The binder covers a surface of a bacterial putative pre-16S rRNA nuclease where a strand and its preceding loop lie beside helices, offering hydrophobic patches bordered by charged side chains. It is a 63-residue minibinder that meets this surface with its second and third helices.

Target sequence: MRYLGLDFGLKRIGLAKSDPSGLIAQFYKTIYVSRNQEKIFSELSTIVDAEKIEAIVIGLPYHMNGEKGEKGQMAESFGEKLKDYISIPVFYEDERLTTVSAERILIEGNMSRKKRRDKIDSLAATFILQKYLDRKKIKMCYNS

Starting binder: SLKEMLRKVLKYIRKAKKAKSREEKYYYISEAKTSIIKYYFLNDGDFPDSIYKFLIREIRRAQ

Predicted complex (target, then binder):
């Protein structure tokens, strides 16, 4: 099953995709948010068809105390509305602690600040998706 | 470099195969995956397809 990971933002949406078996995530691209949300959903629907995506995972930002803040509510609302434009399931992943992994890679790579900004959302989406894939795999091992 | 990434990933795969607990195994598998993700990202997706598929297969076998 190929997954698409989504890091929702007000200005940019980061995308990642998995291998066909849903084992490892990789960065894909960043799309820019316009006032026309319907166009964004249409673009995502096109990506789902073109990349043969079978499920979407959307990161939910939580406060560290576990409460879903305004940003988390916006991400969830976006995901629920997206369901009107696609026929595949949408899942949510708590994105607490995923930013640390992305920042570590950027620092280790000595990537320029401008280049980091262009790619940071897609890298964040990668670790959101990878966290979901790993958690799903662990759950299957314990339940089998 | 590609060689350095490959050696690091294969080392973690070997450690995962020898792991004494599920937690230790998942730690080494996670480190192997992170090394692949890092290389893919830092090289802007320029990753030989055959090597990528090979590493995915080896990680799957080690889980």
């Amino acid at each position: 099953m190929r997954y698409l990971g989504l890091d929702f933002g007000l200005k940019r949406i980061g995308l990642a995709k998995s291998d066909p078996s849903g084992l490892i995530a990789q960065f894909y691209k960043t799309i820019y948010v316009s006032r026309n949300q319907e166009k964004i959903f249409s673009e995502l629907s096109t990506i789902v068809d073109a990349e043969k995506i079978e499920a979407i995972v959307i990161g939910l930002p939580y406060h560290m105390n576990g409460e879903k803040g305004e940003k988390g509510q916006m991400a969830e609302s976006f995901g629920e509305k997206l369901k009107d434009y696609i026929s595949i399931p949408v899942f949510y992943e708590d994105e607490r602690l995923t930013t640390v992994s992305a920042e570590r890679i950027l620092i280790e790579g000595n990537m320029s600040r401008k280049k980091r900004r262009d790619k940071i959302d897609s890298l964040a989406a990668t670790f959101i998706l990878q966290k979901y894939l790993d958690r799903k795999k662990i759950k299957m091992c314990y339940n089998s | 470099s590609l060689k350095e990434m490959l050696r690091k990933v294969l080392k973690y795969i070997r450690k995962a195969k020898k792991a004494k607990s599920r937690e230790e195994k998942y730690y080494y598998i996670s480190e192997a995956k992170t090394s692949i993700i890092k290389y893919y990202f830092l090289n802007d997706g320029d990753f030989p397809d055959s090597i990528y598929k090979f590493l995915i297969r080896e990680i799957r076998r080690a889980q």

All structures and binding outcomes here come from computation, and none has been measured. Each trial modifies the incumbent, the best design so far.

## Trial 1: Y26F+Y40R+D44G

Binder Tyr26 rests on target Ile138, Tyr40 lies against target Gln26 and Phe27, and loop residue Asp44 forms a salt bridge with target Lys119. The variant scores below the incumbent and is dropped. Its placement on the target is uncertain. Losing aromatic packing and a charge pair could both matter, but this trial cannot separate them.

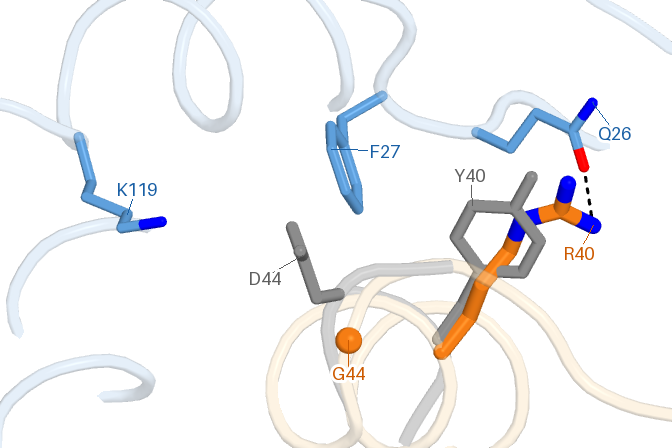
Y40R and D44G near target Gln26, Phe27 and Lys119, with old side chains gray, new ones orange and target residues blue. Throughout, dashed lines are the polar contacts of just the one model drawn; some don't hold up in repeat predictions, and the text doesn't count them.

## Trial 2: L42S+D44Y

Leu42, late in the binder's second helix, touches target Gly109, while Asp44 pairs with target Lys119. Replacing both puts the score far below the incumbent's. No reliable complex emerges, though removing a hydrophobic contact and a negative charge together is a plausible cost.

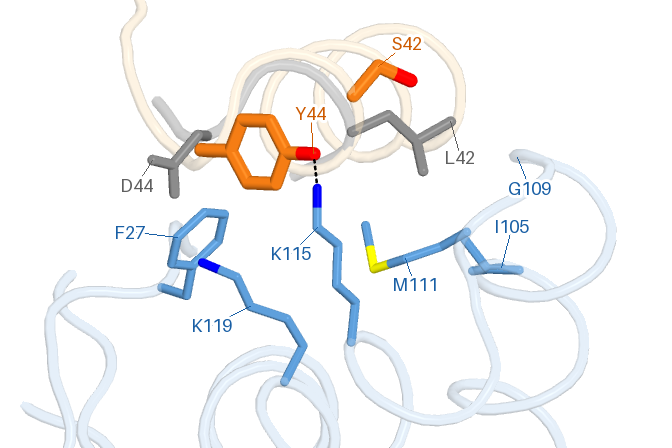
L42S and D44Y beside target Ile105, Gly109, Met111 and Lys119.

## Trial 3: I36L+D44K+Y52W

Binder Ile36 contacts target Ile24, Asp44 pairs with target Lys119, and Tyr52 in the third helix hydrogen-bonds to target Gln26. This combination scores below the incumbent. Leu36 keeps the old contact, Lys44 meets target Phe27, and Trp52 covers target Ile24 and Gln26. Binder Arg60 gains a salt bridge to target Asp19, but the gains apparently fail to repay the lost interactions.

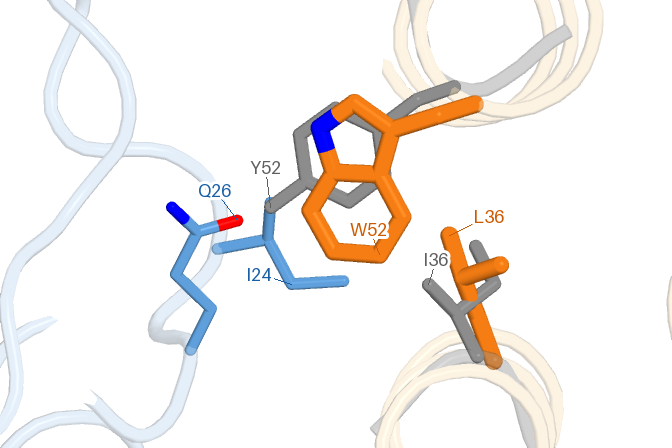
Y52W and I36L beside target Ile24 and Gln26.

## Trial 4: Y40E+I56V

Binder Tyr40 covers target Gln26 and Phe27, and Ile56 in the third helix leans on target Asp19 and Ile24. The result scores below the incumbent. Glu40 hydrogen-bonds to target Gln26 but leaves Phe27, and the shorter Val56 only grazes the target. Thinner packing at either position may be responsible.

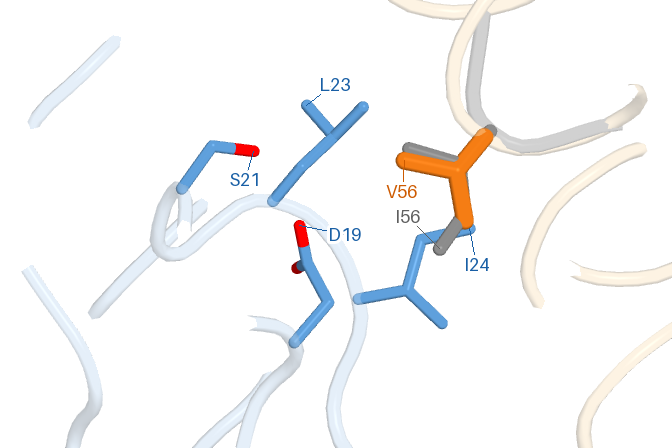
I56V near target Asp19, Leu23 and Ile24.

## Trial 5: Y40R

Only binder Tyr40, which lies over Gln26 and Phe27 of the target strand, changes here. Arginine scores below tyrosine. The binding geometry is unresolved, but a flexible, charged side chain probably suits this patch less well than a ring.

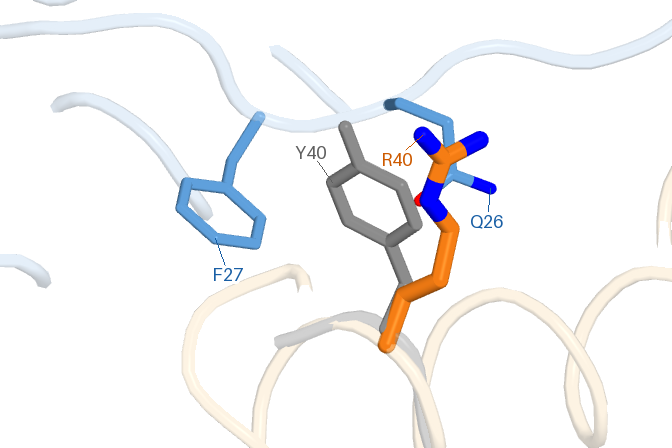
Y40R beside target Gln26 and Phe27.

## Trial 6: K33Y+D44Q

Lys33, midway along the binder's second helix, touches target Leu23 and Ile24, hydrogen-bonds to that leucine's backbone and pairs with target Asp134. Binder Asp44 pairs with target Lys119. With both replaced, the design scores far below the incumbent. It cannot be placed reliably, perhaps because neither neutral replacement can preserve a salt bridge.

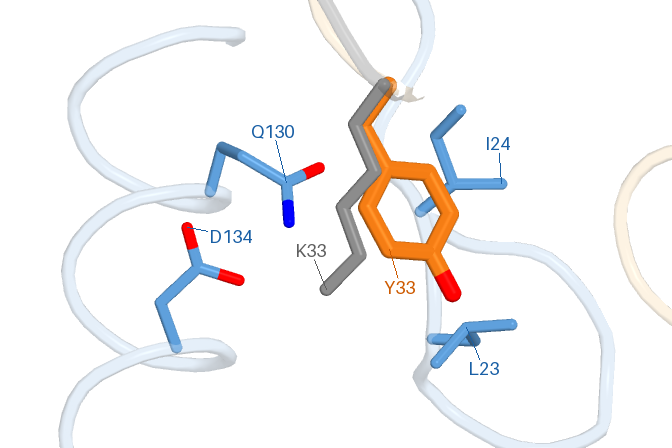
K33Y, with the variant laid onto the earlier design's pose, near target Leu23, Ile24, Gln130 and Asp134.

## Trial 7: I36V+I37M

Both binder isoleucines contact target Ile24, and Ile37 also reaches Thr126, Phe127 and Gln130 on a target helix. The pair scores far below the incumbent, with no dependable pose. Since both replacements are hydrophobic, side-chain shape seems to matter at one or both positions.

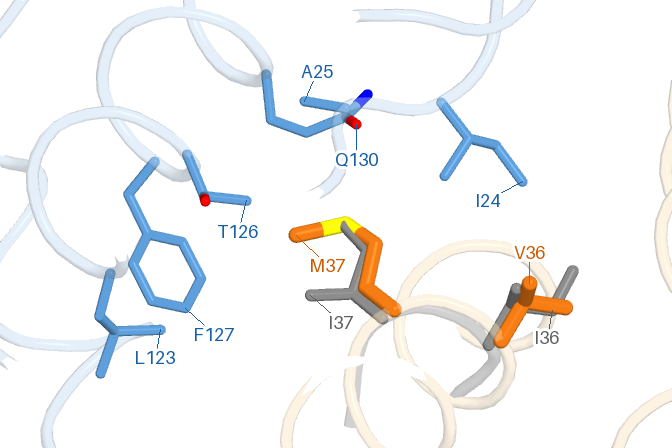
I36V and I37M among target Ile24, Thr126, Phe127 and Gln130.

## Trial 8: R22F+S35E

Arg22, early in the binder's second helix, rests on target Tyr142, while binder Ser35 has no consistent partner. The variant scores above the starting design and becomes the incumbent. Phe22 settles against target Ile138 and Cys141, and Glu35 makes no lasting contact. Hydrophobic packing is the likelier explanation, although neither substitution is isolated.

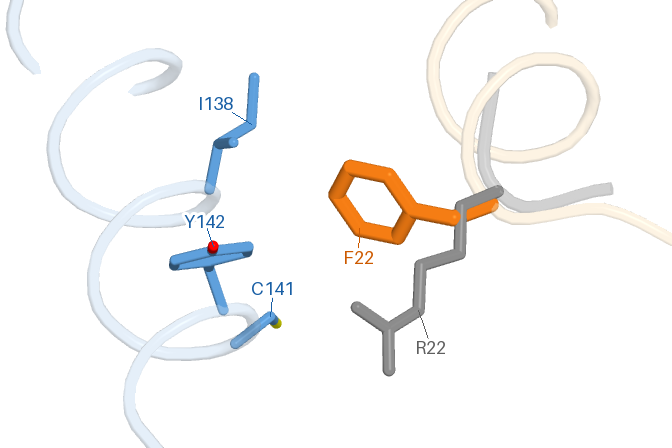
R22F beside target Ile138, Cys141 and Tyr142.

## Trial 9: Y40T+F41Y

Binder Tyr40 lies on target Gln26 and Phe27, and Phe41 sits among target Phe27, Ile105, Leu106, Met111, Lys119 and Leu123. The score falls far below the incumbent's. The new contacts are uncertain. Threonine removes a ring and tyrosine brings a hydroxyl to a largely nonpolar pocket, and either could be costly.

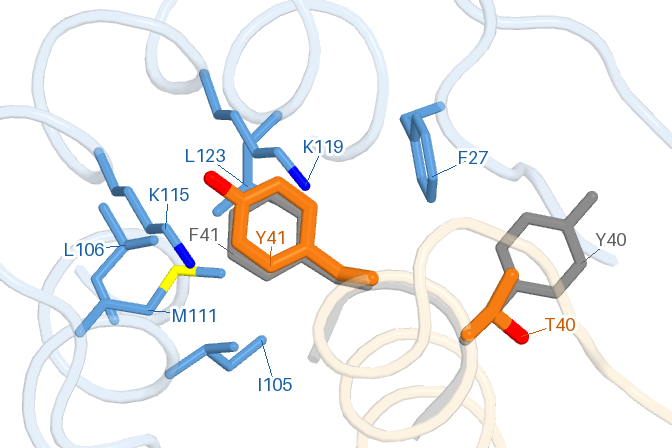
F41Y and Y40T near target Phe27, Leu106, Lys119 and Leu123.

## Trial 10: Y26F+L42Q+Y52D

In the incumbent, Tyr26 contacts target Asp134 and Ile138, Leu42 contacts target Ile105 and Gly109, and Tyr52 hydrogen-bonds to target Gln26. Together the substitutions score far below it. No clear binding arrangement is predicted. Polarity at position 42 and the lost ring at 52 are plausible causes, but remain confounded with Y26F.

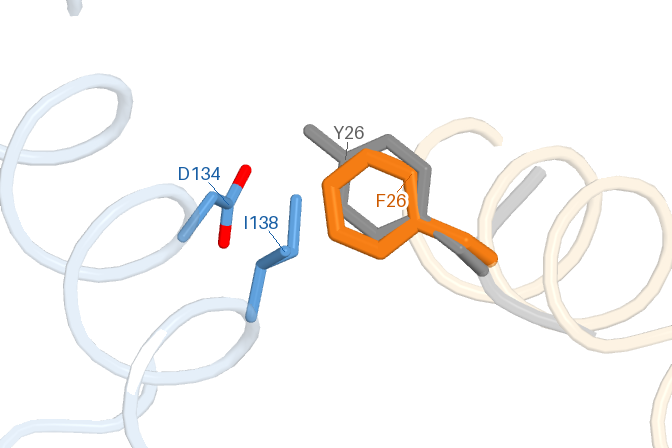
Y26F beside target Asp134 and Ile138.

## Trial 11: Y40R

Binder Tyr40 still covers target Gln26 and Phe27, now in a design carrying R22F+S35E. Arginine again scores below the incumbent. This time it is seen hydrogen-bonding to target Gln26 and leaving Phe27, while binder Tyr52 loses its own bond to that glutamine. As with glutamate, a polar contact appears a poor trade for aromatic packing.

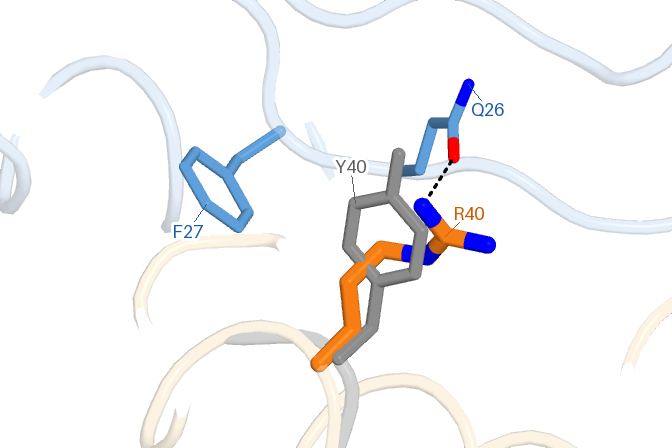
Y40R with target Gln26 and Phe27.

## Trial 12: G45E

Gly45, in the loop after the binder's second helix, just brushes target Phe27. Glutamate here scores far below the incumbent. Its contact is equally faint, while binder Phe41 loses target Met111 and binder Ile56 loses target Asp19. The loop may need a backbone conformation that favors glycine, since local contacts do not explain the drop.

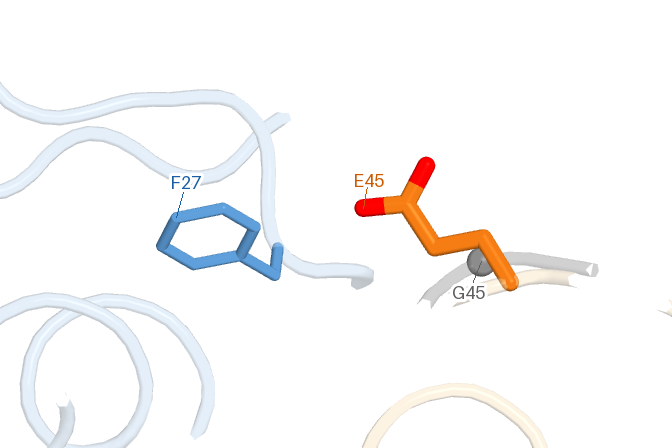
G45E near target Phe27.

## Trial 13: L42A

Binder Leu42 sits against target Ile105 and Gly109. With alanine in its place, the design scores far below the incumbent and has no trustworthy pose. This single change suggests that hydrophobic bulk matters here, consistent with the serine and glutamine variants.

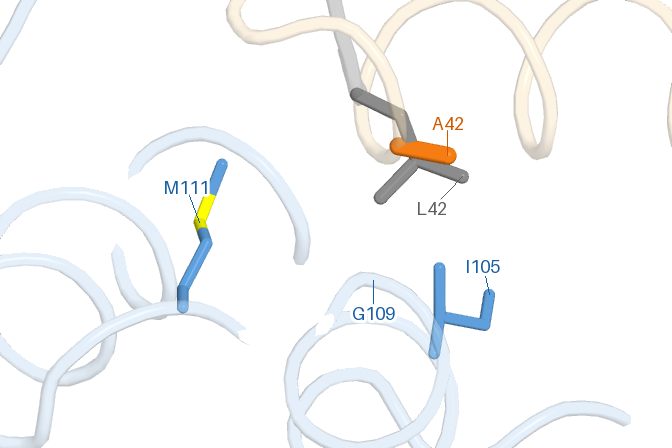
L42A beside target Ile105, Gly109 and Met111.

## Trial 14: T34G

Thr34, within the binder's second helix, makes only glancing contact with target Val100. The glycine variant scores far below the incumbent. Gly34 has no stable partner, and binder Ile37 loses target Thr126. Glycine may loosen the helix that presents the central contacts.

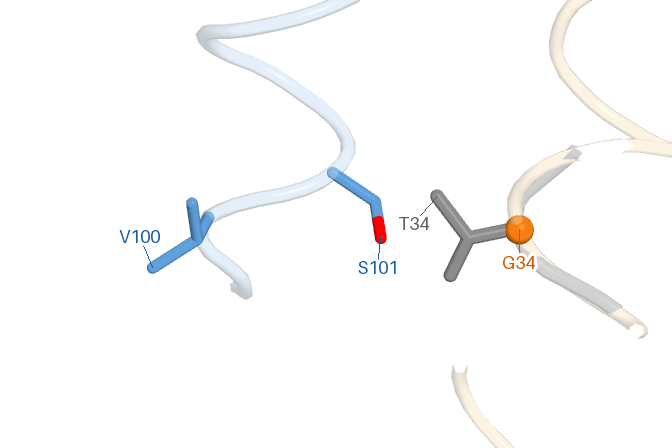
T34G near target Val100 and Ser101.

## Trial 15: F22I

Binder Phe22 lies against target Ile138 and Cys141. Isoleucine scores above it and is carried forward. Ile22 contacts target Tyr142, while binder Tyr26 exchanges target Asp134 for Lys137 and Cys141. A smaller hydrophobic side chain may let this end of the helix seat better.

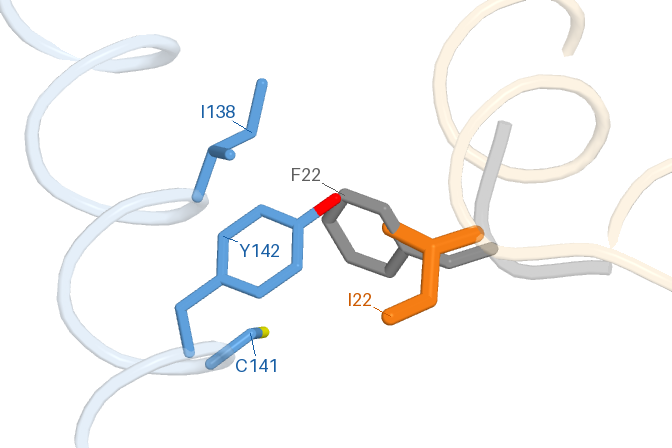
F22I beside target Ile138, Cys141 and Tyr142.

## Trial 16: I56K

In the binder's third helix, Ile56 touches target Asp19, Leu23 and Ile24. The lysine variant scores above the incumbent and replaces it. Lys56 keeps both hydrophobic contacts and adds a salt bridge to the aspartate, and binder Thr34 gains target Phe127. A long nonpolar stem with a positive tip seems well matched to this mixed patch.

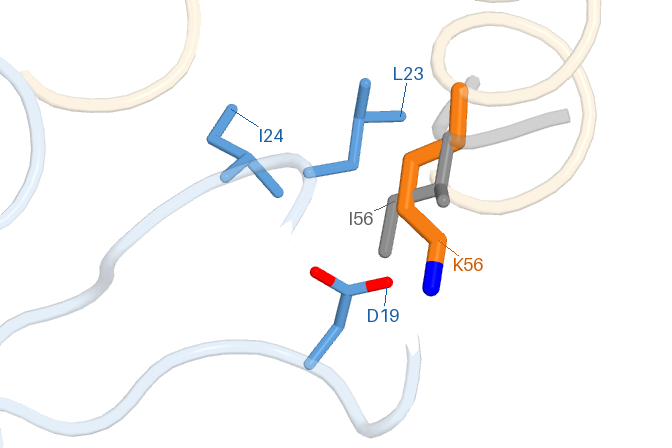
I56K beside target Asp19, Leu23 and Ile24.

## Trial 17: L42F

Binder Leu42 now rests on target Ile105. Phenylalanine scores about level with the incumbent, so leucine stays. The ring reaches target Ile105, Leu106, Gly109 and Met111, but binder Lys38 loses its salt bridge to target Glu108. The gain and loss may cancel.

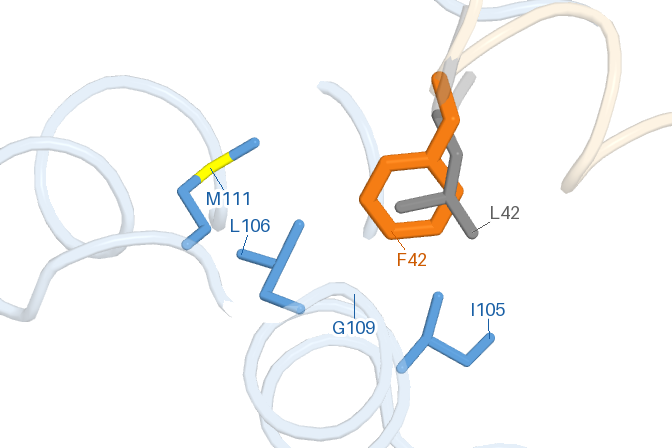
L42F among target Ile105, Leu106, Gly109 and Met111.

## Trial 18: I13V+Y26F+K38M

Ile13 in the binder's first helix has no regular target contact. Binder Tyr26 touches target Lys137, Ile138 and Cys141, and Lys38 touches target Ile105 and pairs with Glu108. The combination scores above the incumbent and is kept. Val13 stays off the interface, Phe26 retains the same partners, and Met38 turns to target Leu123 and Phe127. That packing may outweigh the lost salt bridge, but no single substitution can be credited.

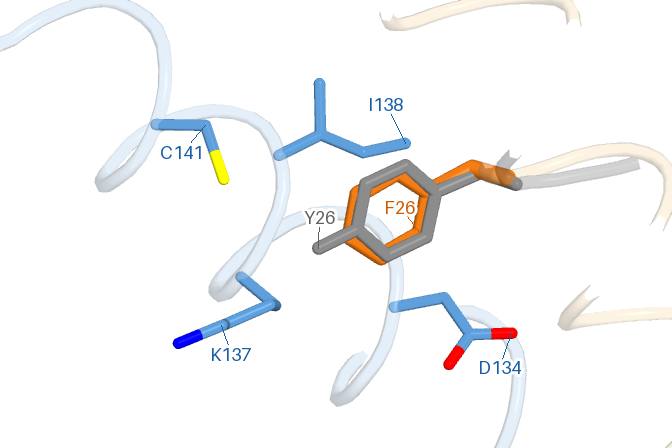
Y26F near target Asp134, Lys137, Ile138 and Cys141.

## The resulting design and the target's preferences

The best design carries I13V+R22I+Y26F+S35E+K38M+I56K. It scores far above the start, and its interface is confidently predicted. In this complex, binder Glu35 forms a salt bridge with target Arg104.

Final binder: SLKEMLRKVLKYVRKAKKAKSIEEKFYYISEAKTEIIMYYFLNDGDFPDSIYKFLKREIRRAQ

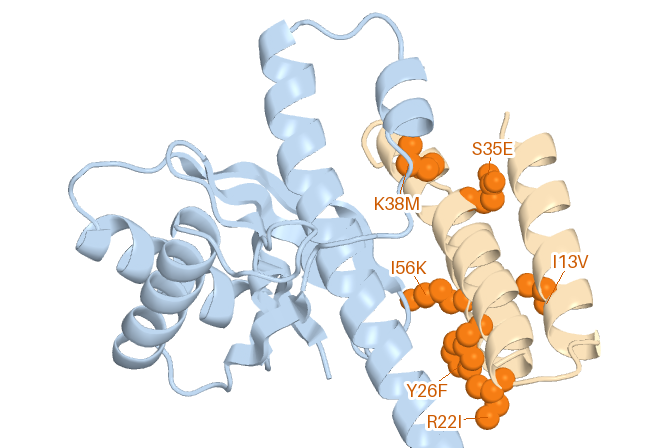
The final complex, with the target pale blue, the binder pale orange and side chains that differ from the start as orange spheres.

The predictions favor a hydrophobic center on the binder's second helix: isoleucines at 36 and 37 against target Ile24, Tyr40 and Phe41 around target Phe27, and leucine or phenylalanine at 42. Isoleucine is preferred at 22, against target Cys141 and Tyr142. Binder Phe26 and Met38 fit too, though their support comes from a combined change.

Around that center, the predictions favor complementary polar groups, most clearly binder Lys56 opposite target Asp19. Binder Lys33, Asp44 and Tyr52 seem worth keeping for target Asp134, Lys119 and Gln26 respectively, although none is tested alone. The predictions disfavor charge at binder position 40, small or polar side chains at 42, glycine at helical position 34, and glutamate in place of the loop's Gly45.